Target, the bacterial addiction module toxin RelE: MRVIKFYRTKTGNCPVEDFLQSLPDKQSKKVAWTLRVVRDLEQVPAQYLKKLKSTDDIWEVRATLGNNTFRLLGFFDGPKLIVLTSGFAKKTNKVPKQEIETAEERKHDYYRRKEQ

Starting antibody Fv (each chain numbered sequentially, with H: for heavy, L: for light and no prefix for the target): VH: EVQLVESGGGLVQPGGSLRLSCAASGFTVSDYAMNWVRQAPGKGLEWVGEIKFPDFWPTTHYAESVKGRFTISRDDSKNSLYLQMNSLKTEDTAVYYCARDGLRFPPGGSPDDNEAPWGQGTTVTVSS VL: DIVMTQTPLSLSVTPGQPASISCKSSQSVVESDEDPGLNWVLQKPGQSPQRLIYEISKRDSGVPDRFSGSGSGTDFTLKISRVEAEDVGVYYCMQDYNRTTFGQGTKLEIK

A model of the two together, with the target as the first chain:
Amino acid sequence: MRVIKFYRTKTGNCPVEDFLQSLPDKQSKKVAWTLRVVRDLEQVPAQYLKKLKSTDDIWEVRATLGNNTFRLLGFFDGPKLIVLTSGFAKKTNKVPKQEIETAEERKHDYYRRKEQ
Amino acid sequence: EVQLVESGGGLVQPGGSLRLSCAASGFTVSDYAMNWVRQAPGKGLEWVGEIKFPDFWPTTHYAESVKGRFTISRDDSKNSLYLQMNSLKTEDTAVYYCARDGLRFPPGGSPDDNEAPWGQGTTVTVSS
Amino acid sequence: DIVMTQTPLSLSVTPGQPASISCKSSQSVVESDEDPGLNWVLQKPGQSPQRLIYEISKRDSGVPDRFSGSGSGTDFTLKISRVEAEDVGVYYCMQDYNRTTFGQGTKLEIK
Repeated sequence: MRVIKFYRTKTGNCPVEDFLQSLPDKQSKKVAWTLRVVRDLEQVPAQYLKKLKSTDDIWEVRATLGNNTFRLLGFFDGPKLIVLTSGFAKKTNKVPKQEIETAEERKHDYYRRKEQ
Repeated sequence: EVQLVESGGGLVQPGGSLRLSCAASGFTVSDYAMNWVRQAPGKGLEWVGEIKFPDFWPTTHYAESVKGRFTISRDDSKNSLYLQMNSLKTEDTAVYYCARDGLRFPPGGSPDDNEAPWGQGTTVTVSS
Repeated sequence: DIVMTQTPLSLSVTPGQPASISCKSSQSVVESDEDPGLNWVLQKPGQSPQRLIYEISKRDSGVPDRFSGSGSGTDFTLKISRVEAEDVGVYYCMQDYNRTTFGQGTKLEIK
């Protein structure tokens, strides 16, 4: 249904891969499962995928395991391509401002390099 | 009916290679995380590695004892799981099982699909 | 890696009597009370392993209610309220929190 792609820096580093590698297997398994929900379901429930208000069209993929919330930020490049820029684990409901800023900077970098 | 059937075991010399297969029926392999577990003669169970969904992220993990020598793969068209074993050692002698994780896709909230079946096992003997 | 330590390693029980198996992990395998990473697996003689208990205390389908699991954090217990002849085999605790590992196994025999 959709395509999920991970943002890479100019040097080839992948922040989302780094985040996923930092997680124990049970947690990374739940994140992977949630990414499949976002990829494959025609209608993605808002608990898994949500547009963040007051941002440059940044979206959040949210995976929950118990009291832990794993959040991956990204954006759409067209109707079906989701580019994930970053991931983090926070217990609060709000996405920290710095995480949004990082995602927006990576979105800009993505489009700048795509134009080349 | 859910079934897992391993095959490809046999006798191989140290330093050799062998490829094990795990054929699944009654469920779709790509809907679940899948594991390889082994049991040396007279010994307990040892996890070998795991493959999980999705495809756009490296989804395999390995025990340190096999890392760099063993590779897990999946062929969705054949509904099968594979274990490629290279640089085999006598310590790799074991019965090898494939096993399914209980975490099911798609989400539906039904615990009734939370089975965790194991195959019957296939024997690998690494000896001169 | 997370080390799982079982006690006892061997258990001989008169039919109808209770049995208890302890499992200790070297670090917590419970991140939260939802989806804890502690399981119990039974391997009957000549058979493949089969899962009995998942998420500390949830019985798999077809597992008799004489089997119960309990525990938290690093300390876990499998209890059989009344041992029957069909219960013989090797019982393993298994964590799937990170890098799945098994306990050494507890061999259950009937006196």

All structures and binding effects described here are computed predictions rather than laboratory measurements.

## Mutant 1: L:Tyr97

Swap in L:p.Tyr97His in CDR-L3 and the antibody ends up a weaker predicted binder. Both residues rest against target Pro24 and form backbone-to-backbone hydrogen bonds with Asp25 and Lys26, so the contacts do not explain the loss. The smaller, more polar histidine ring may simply cover the proline less well. The starting sequence remains the working design.

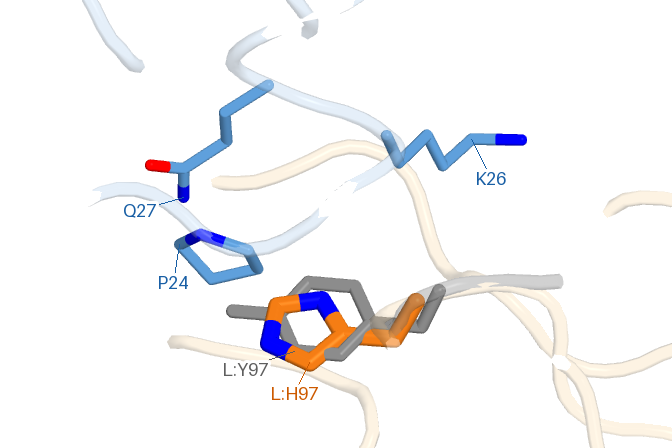
L:p.Tyr97His beside Pro24, Lys26 and Gln27, with the old side chain in gray, the new one in orange and target residues in blue. Throughout, dashed lines are the polar contacts of just the one model drawn; only those that persist from model to model count as bonds in the text.

## Mutant 2: H:Glu50, H:Leu103 and L:Gly37

After H:p.Glu50Asp, H:p.Leu103Ile and L:p.Gly37Trp together, predicted binding deteriorates. In the working design, H:Glu50 forms a salt bridge with Lys29 while lying near the like-charged Asp25, H:Leu103 leans on Trp33, and L:Gly37 grazes Lys26. The mutant cannot be placed reliably on the target. Tryptophan may be too bulky for a space that held glycine, but no single mutation can be blamed, and the set is dropped.

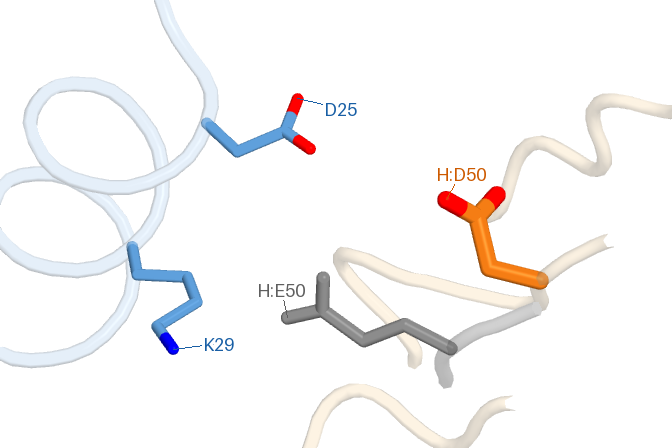
H:p.Glu50Asp with target Asp25 and Lys29.

## Mutant 3: L:Asn98

According to the model, L:p.Asn98Val likely diminishes binding greatly. This CDR-L3 asparagine lies against Pro24 and hydrogen-bonds to the backbone of Asp25. Valine has no polar side-chain group to make that bond, and its branched shape may also strain the loop. Both explanations are inferences, since the mutant has no dependable modelled complex. The asparagine stays.

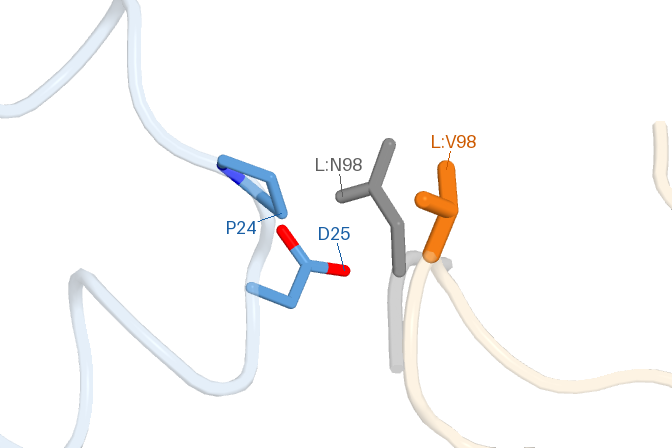
L:p.Asn98Val with target Pro24 and Asp25.

## Mutant 4: L:Tyr97

Introduce L:p.Tyr97Gly and the antibody is expected to bind more weakly. Its position on the target is uncertain, so the new contacts are unknown. Glycine removes the ring that covers Pro24 and adds flexibility where the backbone bonds to Asp25 and Lys26. Together with the histidine result, this suggests that a large side chain matters here. Tyrosine is retained.

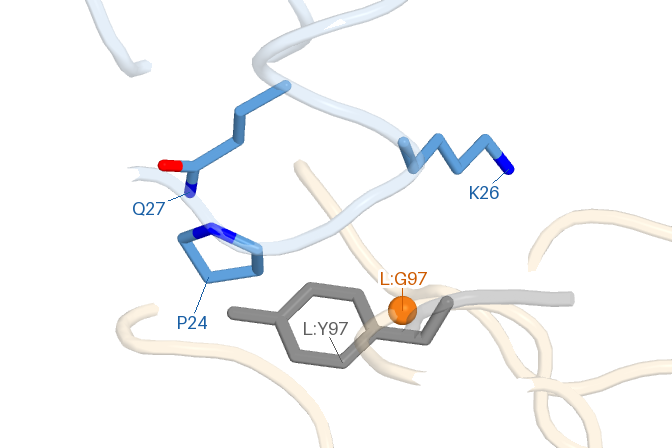
L:p.Tyr97Gly with target Pro24, Lys26 and Gln27.

## Mutant 5: H:Trp57, H:Phe105 and L:Glu31

With H:p.Trp57Lys, H:p.Phe105Tyr and L:p.Glu31His, computed binding declines. Beforehand, H:Trp57 sits against Phe6, Glu17 and Leu20; H:Phe105 contacts Trp33, Arg36, Val37 and Asp40; and L:Glu31 hydrogen-bonds to Asn68. Putting a charged lysine on a largely hydrophobic patch is a plausible cost, but the mutations come together and yield no trustworthy structure. None is carried forward.

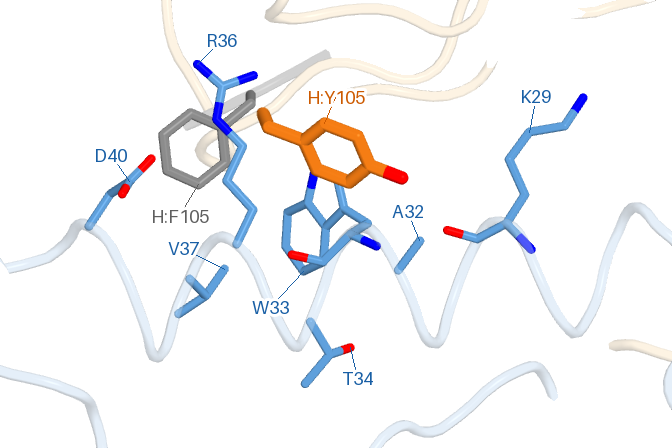
H:p.Phe105Tyr, with the mutant laid onto the earlier design's pose, near target residues including Trp33, Arg36, Val37 and Asp40.

## Mutant 6: H:Ala33

The model suggests that H:p.Ala33Tyr likely has little effect on binding. The CDR-H1 alanine only brushes Lys29, whereas tyrosine presses against it and hydrogen-bonds to the backbone of Lys29 and Trp33. Elsewhere, H:Phe56 loses contact with Phe6. The changes may offset each other, and a new hydrogen bond often gains little because it replaces one to water. The working design is unchanged.

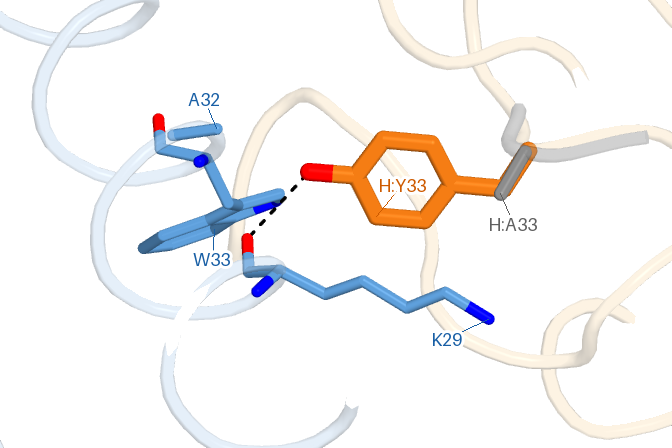
H:p.Ala33Tyr with target Lys29, Ala32 and Trp33.

## Mutant 7: L:Glu31

Swap in L:p.Glu31Asn and the antibody is predicted to bind much like the working design. The CDR-L1 glutamate touches and hydrogen-bonds to Asn68, while the shorter, neutral asparagine bonds to Gln27 instead. This looks like an even exchange of polar partners, suggesting that the negative charge is dispensable here. The mutation is not kept.

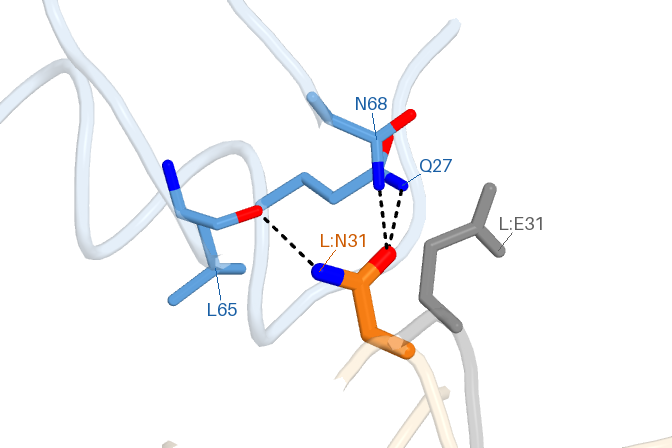
L:p.Glu31Asn with target Gln27, Leu65 and Asn68.

## Mutant 8: L:Tyr97

After L:p.Tyr97Trp, modelled binding remains comparable. Tryptophan preserves the backbone hydrogen bonds and extends its reach from Pro24 to Lys26 and Gln27. Meanwhile, L:Asp35 gives up its packing and salt bridge with Lys26 and bonds to the backbone of Gly66. A large aromatic ring seems sufficient at this position, with the extra surface perhaps cancelled by the lost charge pair. Tyrosine stays.

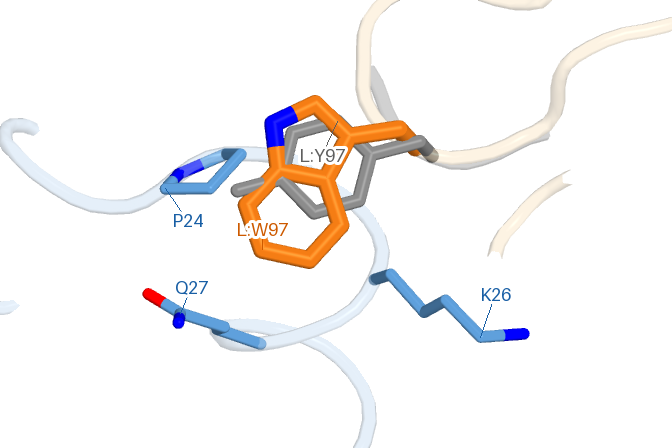
L:p.Tyr97Trp with target Pro24, Lys26 and Gln27.

## Mutant 9: H:Arg104

From what the model says, H:p.Arg104Glu in CDR-H3 likely enhances binding greatly. The arginine hydrogen-bonds through its backbone to Trp33, which the glutamate hardly reaches. H:Phe53 gains packing against Ser28 and Lys29. At Arg36, H:Asp31 trades its salt bridge for a backbone hydrogen bond and H:Ser30 loses its bond. The H:Glu50 salt bridge to Lys29 also disappears.

These contacts do not readily account for so large a gain, but charge may. This face of RelE carries Lys29, Arg36 and Arg39, so replacing a positive side chain with a negative one could turn repulsion into attraction. The mutant becomes the working design.

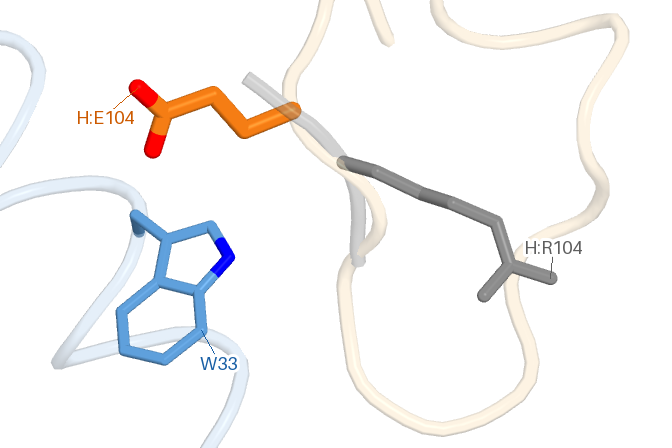
H:p.Arg104Glu with target Trp33.

## Mutant 10: H:Phe105

Put in H:p.Phe105Pro and predicted affinity ends up level with the working design. At this stage the phenylalanine bonds through its backbone to Trp33, and proline only skims that residue. H:Asp31 gains a salt bridge to Arg39 and H:Lys52 a hydrogen bond to Ser28, while H:Asp31 and H:Asp55 lose their links to Arg36. The rearrangements appear to balance, and phenylalanine is retained.

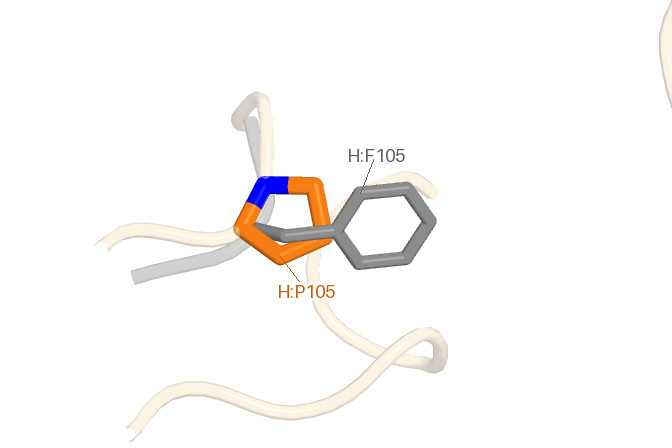
H:p.Phe105Pro, with no target residue close enough to be drawn.

## Mutant 11: H:Val29, H:Phe56 and H:Asp113

Following H:p.Val29Phe, H:p.Phe56Leu and H:p.Asp113Glu, predicted binding improves. Of these positions, only H:56 in CDR-H2 steadily contacts the target. Phenylalanine there spans Ile4, Leu35, Arg36 and Arg39, whereas leucine settles on Ala32, Leu35 and Arg36. H:Asp55 gains a backbone hydrogen bond to Arg39 and L:Ser32 meets Leu65, while H:Asp31 loses its bond to Arg36.

The smaller hydrophobic side chain may fit the helix more closely, though the other mutations could contribute by shaping their loops. All three enter the working design.

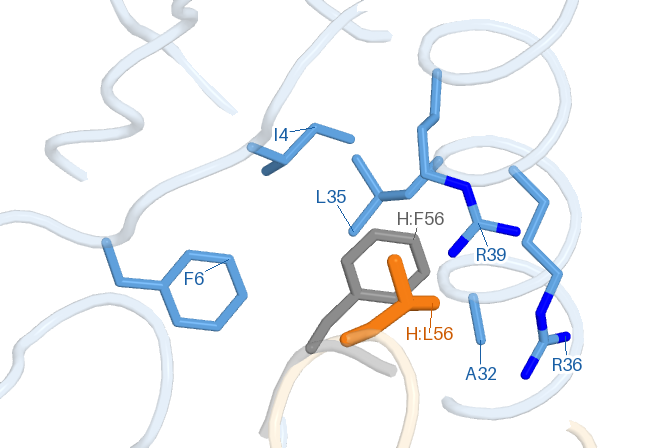
H:p.Phe56Leu with target Ile4, Phe6, Ala32, Leu35, Arg36 and Arg39.

## Mutant 12: H:Asp55, H:Pro107 and L:Asp96

The model indicates that combining H:p.Asp55Trp, H:p.Pro107Met and L:p.Asp96Glu likely diminishes binding. H:Asp55 forms salt bridges with Arg36 and Arg39, and tryptophan replaces them with packing against those arginines and Leu35. H:Met107 adds Trp33 to the proline's contact with Val37. L:Glu96 keeps the aspartate's charge but not its salt bridge with Lys26, and H:Trp57 slips off Ala32 and Leu35.

Added bulk apparently fails to repay the lost charge pairs, although the individual effects cannot be separated. The set is discarded.

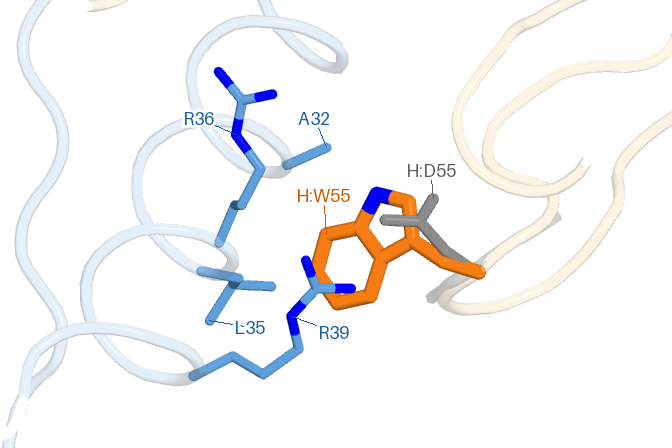
H:p.Asp55Trp with target Ala32, Leu35, Arg36 and Arg39.

## Mutant 13: H:Glu50

Swap in H:p.Glu50Asp alone and the antibody ends up a stronger predicted binder. Either acid at this CDR-H2 position lies near Asp25, and neighbouring H:Lys52 goes from a salt bridge with Asp25 to simple packing, so the contacts offer no clear explanation. A shorter side chain may ease repulsion between the acids. The loss in mutant 2 could then reflect its companion mutations, or its background, in which H:Glu50 still pairs with Lys29. The aspartate joins the working design.

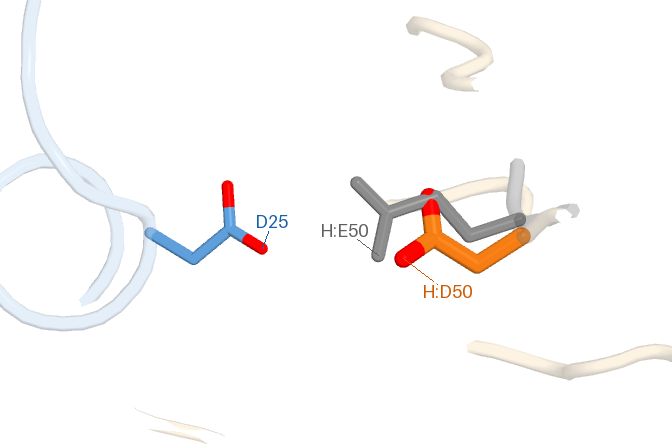
H:p.Glu50Asp with target Asp25.

## Mutant 14: H:Phe105

After H:p.Phe105Pro in this background, computed binding deteriorates sharply. The phenylalanine now rests on Trp33 and Val37, while proline makes only glancing contact with Trp33. H:Asp55 also loses its salt bridge to Arg36 and its backbone bond to Arg39, and H:Phe53 leaves Lys29. New salt bridges from H:Asp31 to Arg39 and H:Lys52 to Asp25 evidently do not compensate.

The same mutation is neutral in mutant 10, possibly because the ring has no such packing to lose there. Tolerance in one background need not transfer to another. Phenylalanine stays.

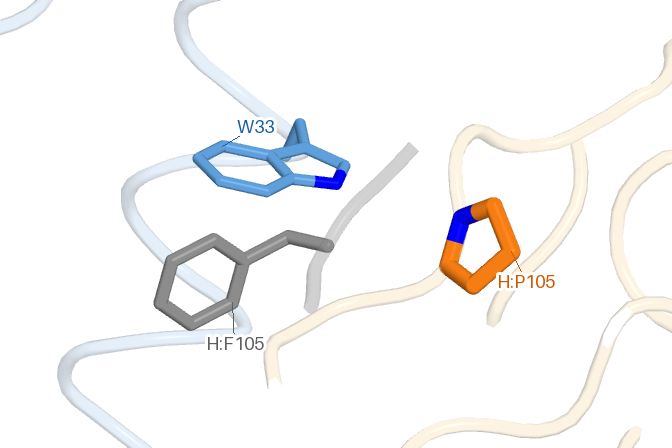
H:p.Phe105Pro beside target Trp33, with the old binder laid onto the new pose.

## What the predictions favor

The best design overall carries H:p.Val29Phe, H:p.Glu50Asp, H:p.Phe56Leu, H:p.Arg104Glu and H:p.Asp113Glu. Its interface is modelled with confidence, and it is predicted to bind far better than the start.

Final sequence: VH: EVQLVESGGGLVQPGGSLRLSCAASGFTFSDYAMNWVRQAPGKGLEWVGDIKFPDLWPTTHYAESVKGRFTISRDDSKNSLYLQMNSLKTEDTAVYYCARDGLEFPPGGSPDENEAPWGQGTTVTVSS VL: DIVMTQTPLSLSVTPGQPASISCKSSQSVVESDEDPGLNWVLQKPGQSPQRLIYEISKRDSGVPDRFSGSGSGTDFTLKISRVEAEDVGVYYCMQDYNRTTFGQGTKLEIK

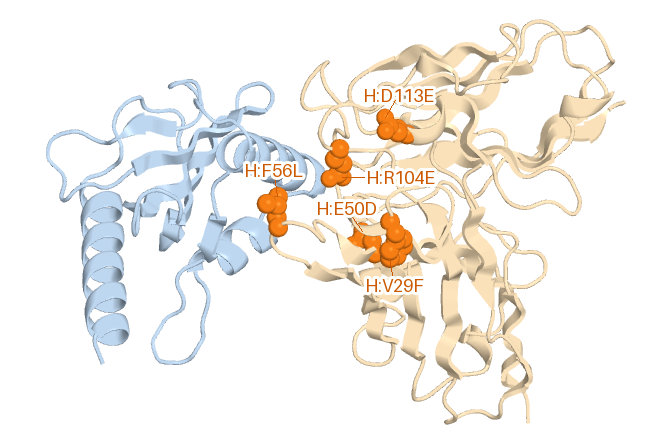
The whole final complex, with the target in pale blue, the binder in pale orange and side chains that differ from the start as orange spheres.

The predictions favor acidic side chains facing RelE's basic helix. In the final complex, H:Glu104 pairs with Arg36, H:Asp55 with Arg36 and Arg39, L:Asp35 with Lys26 and Lys29, and L:Asp96 with Lys26. Near the target's Asp25, the shorter acid is preferred at H:50 in this background.

They also favor hydrophobic cover beside those charges: H:Phe105 on Trp33 and Val37, H:Leu56 on Ala32 and Leu35, and H:Trp57 reaching Phe6 and Leu20. Around Pro24 to Lys26, CDR-L3 does best with tyrosine or tryptophan at L:97 and a hydrogen-bonding asparagine at L:98.

The computed results argue against arginine at H:104, smaller residues at L:97, valine at L:98, and proline at H:105 once the ring there is engaged. More tentatively, since the evidence comes from combined mutations, they discourage putting a charge at H:57 or trading salt bridges for bulk.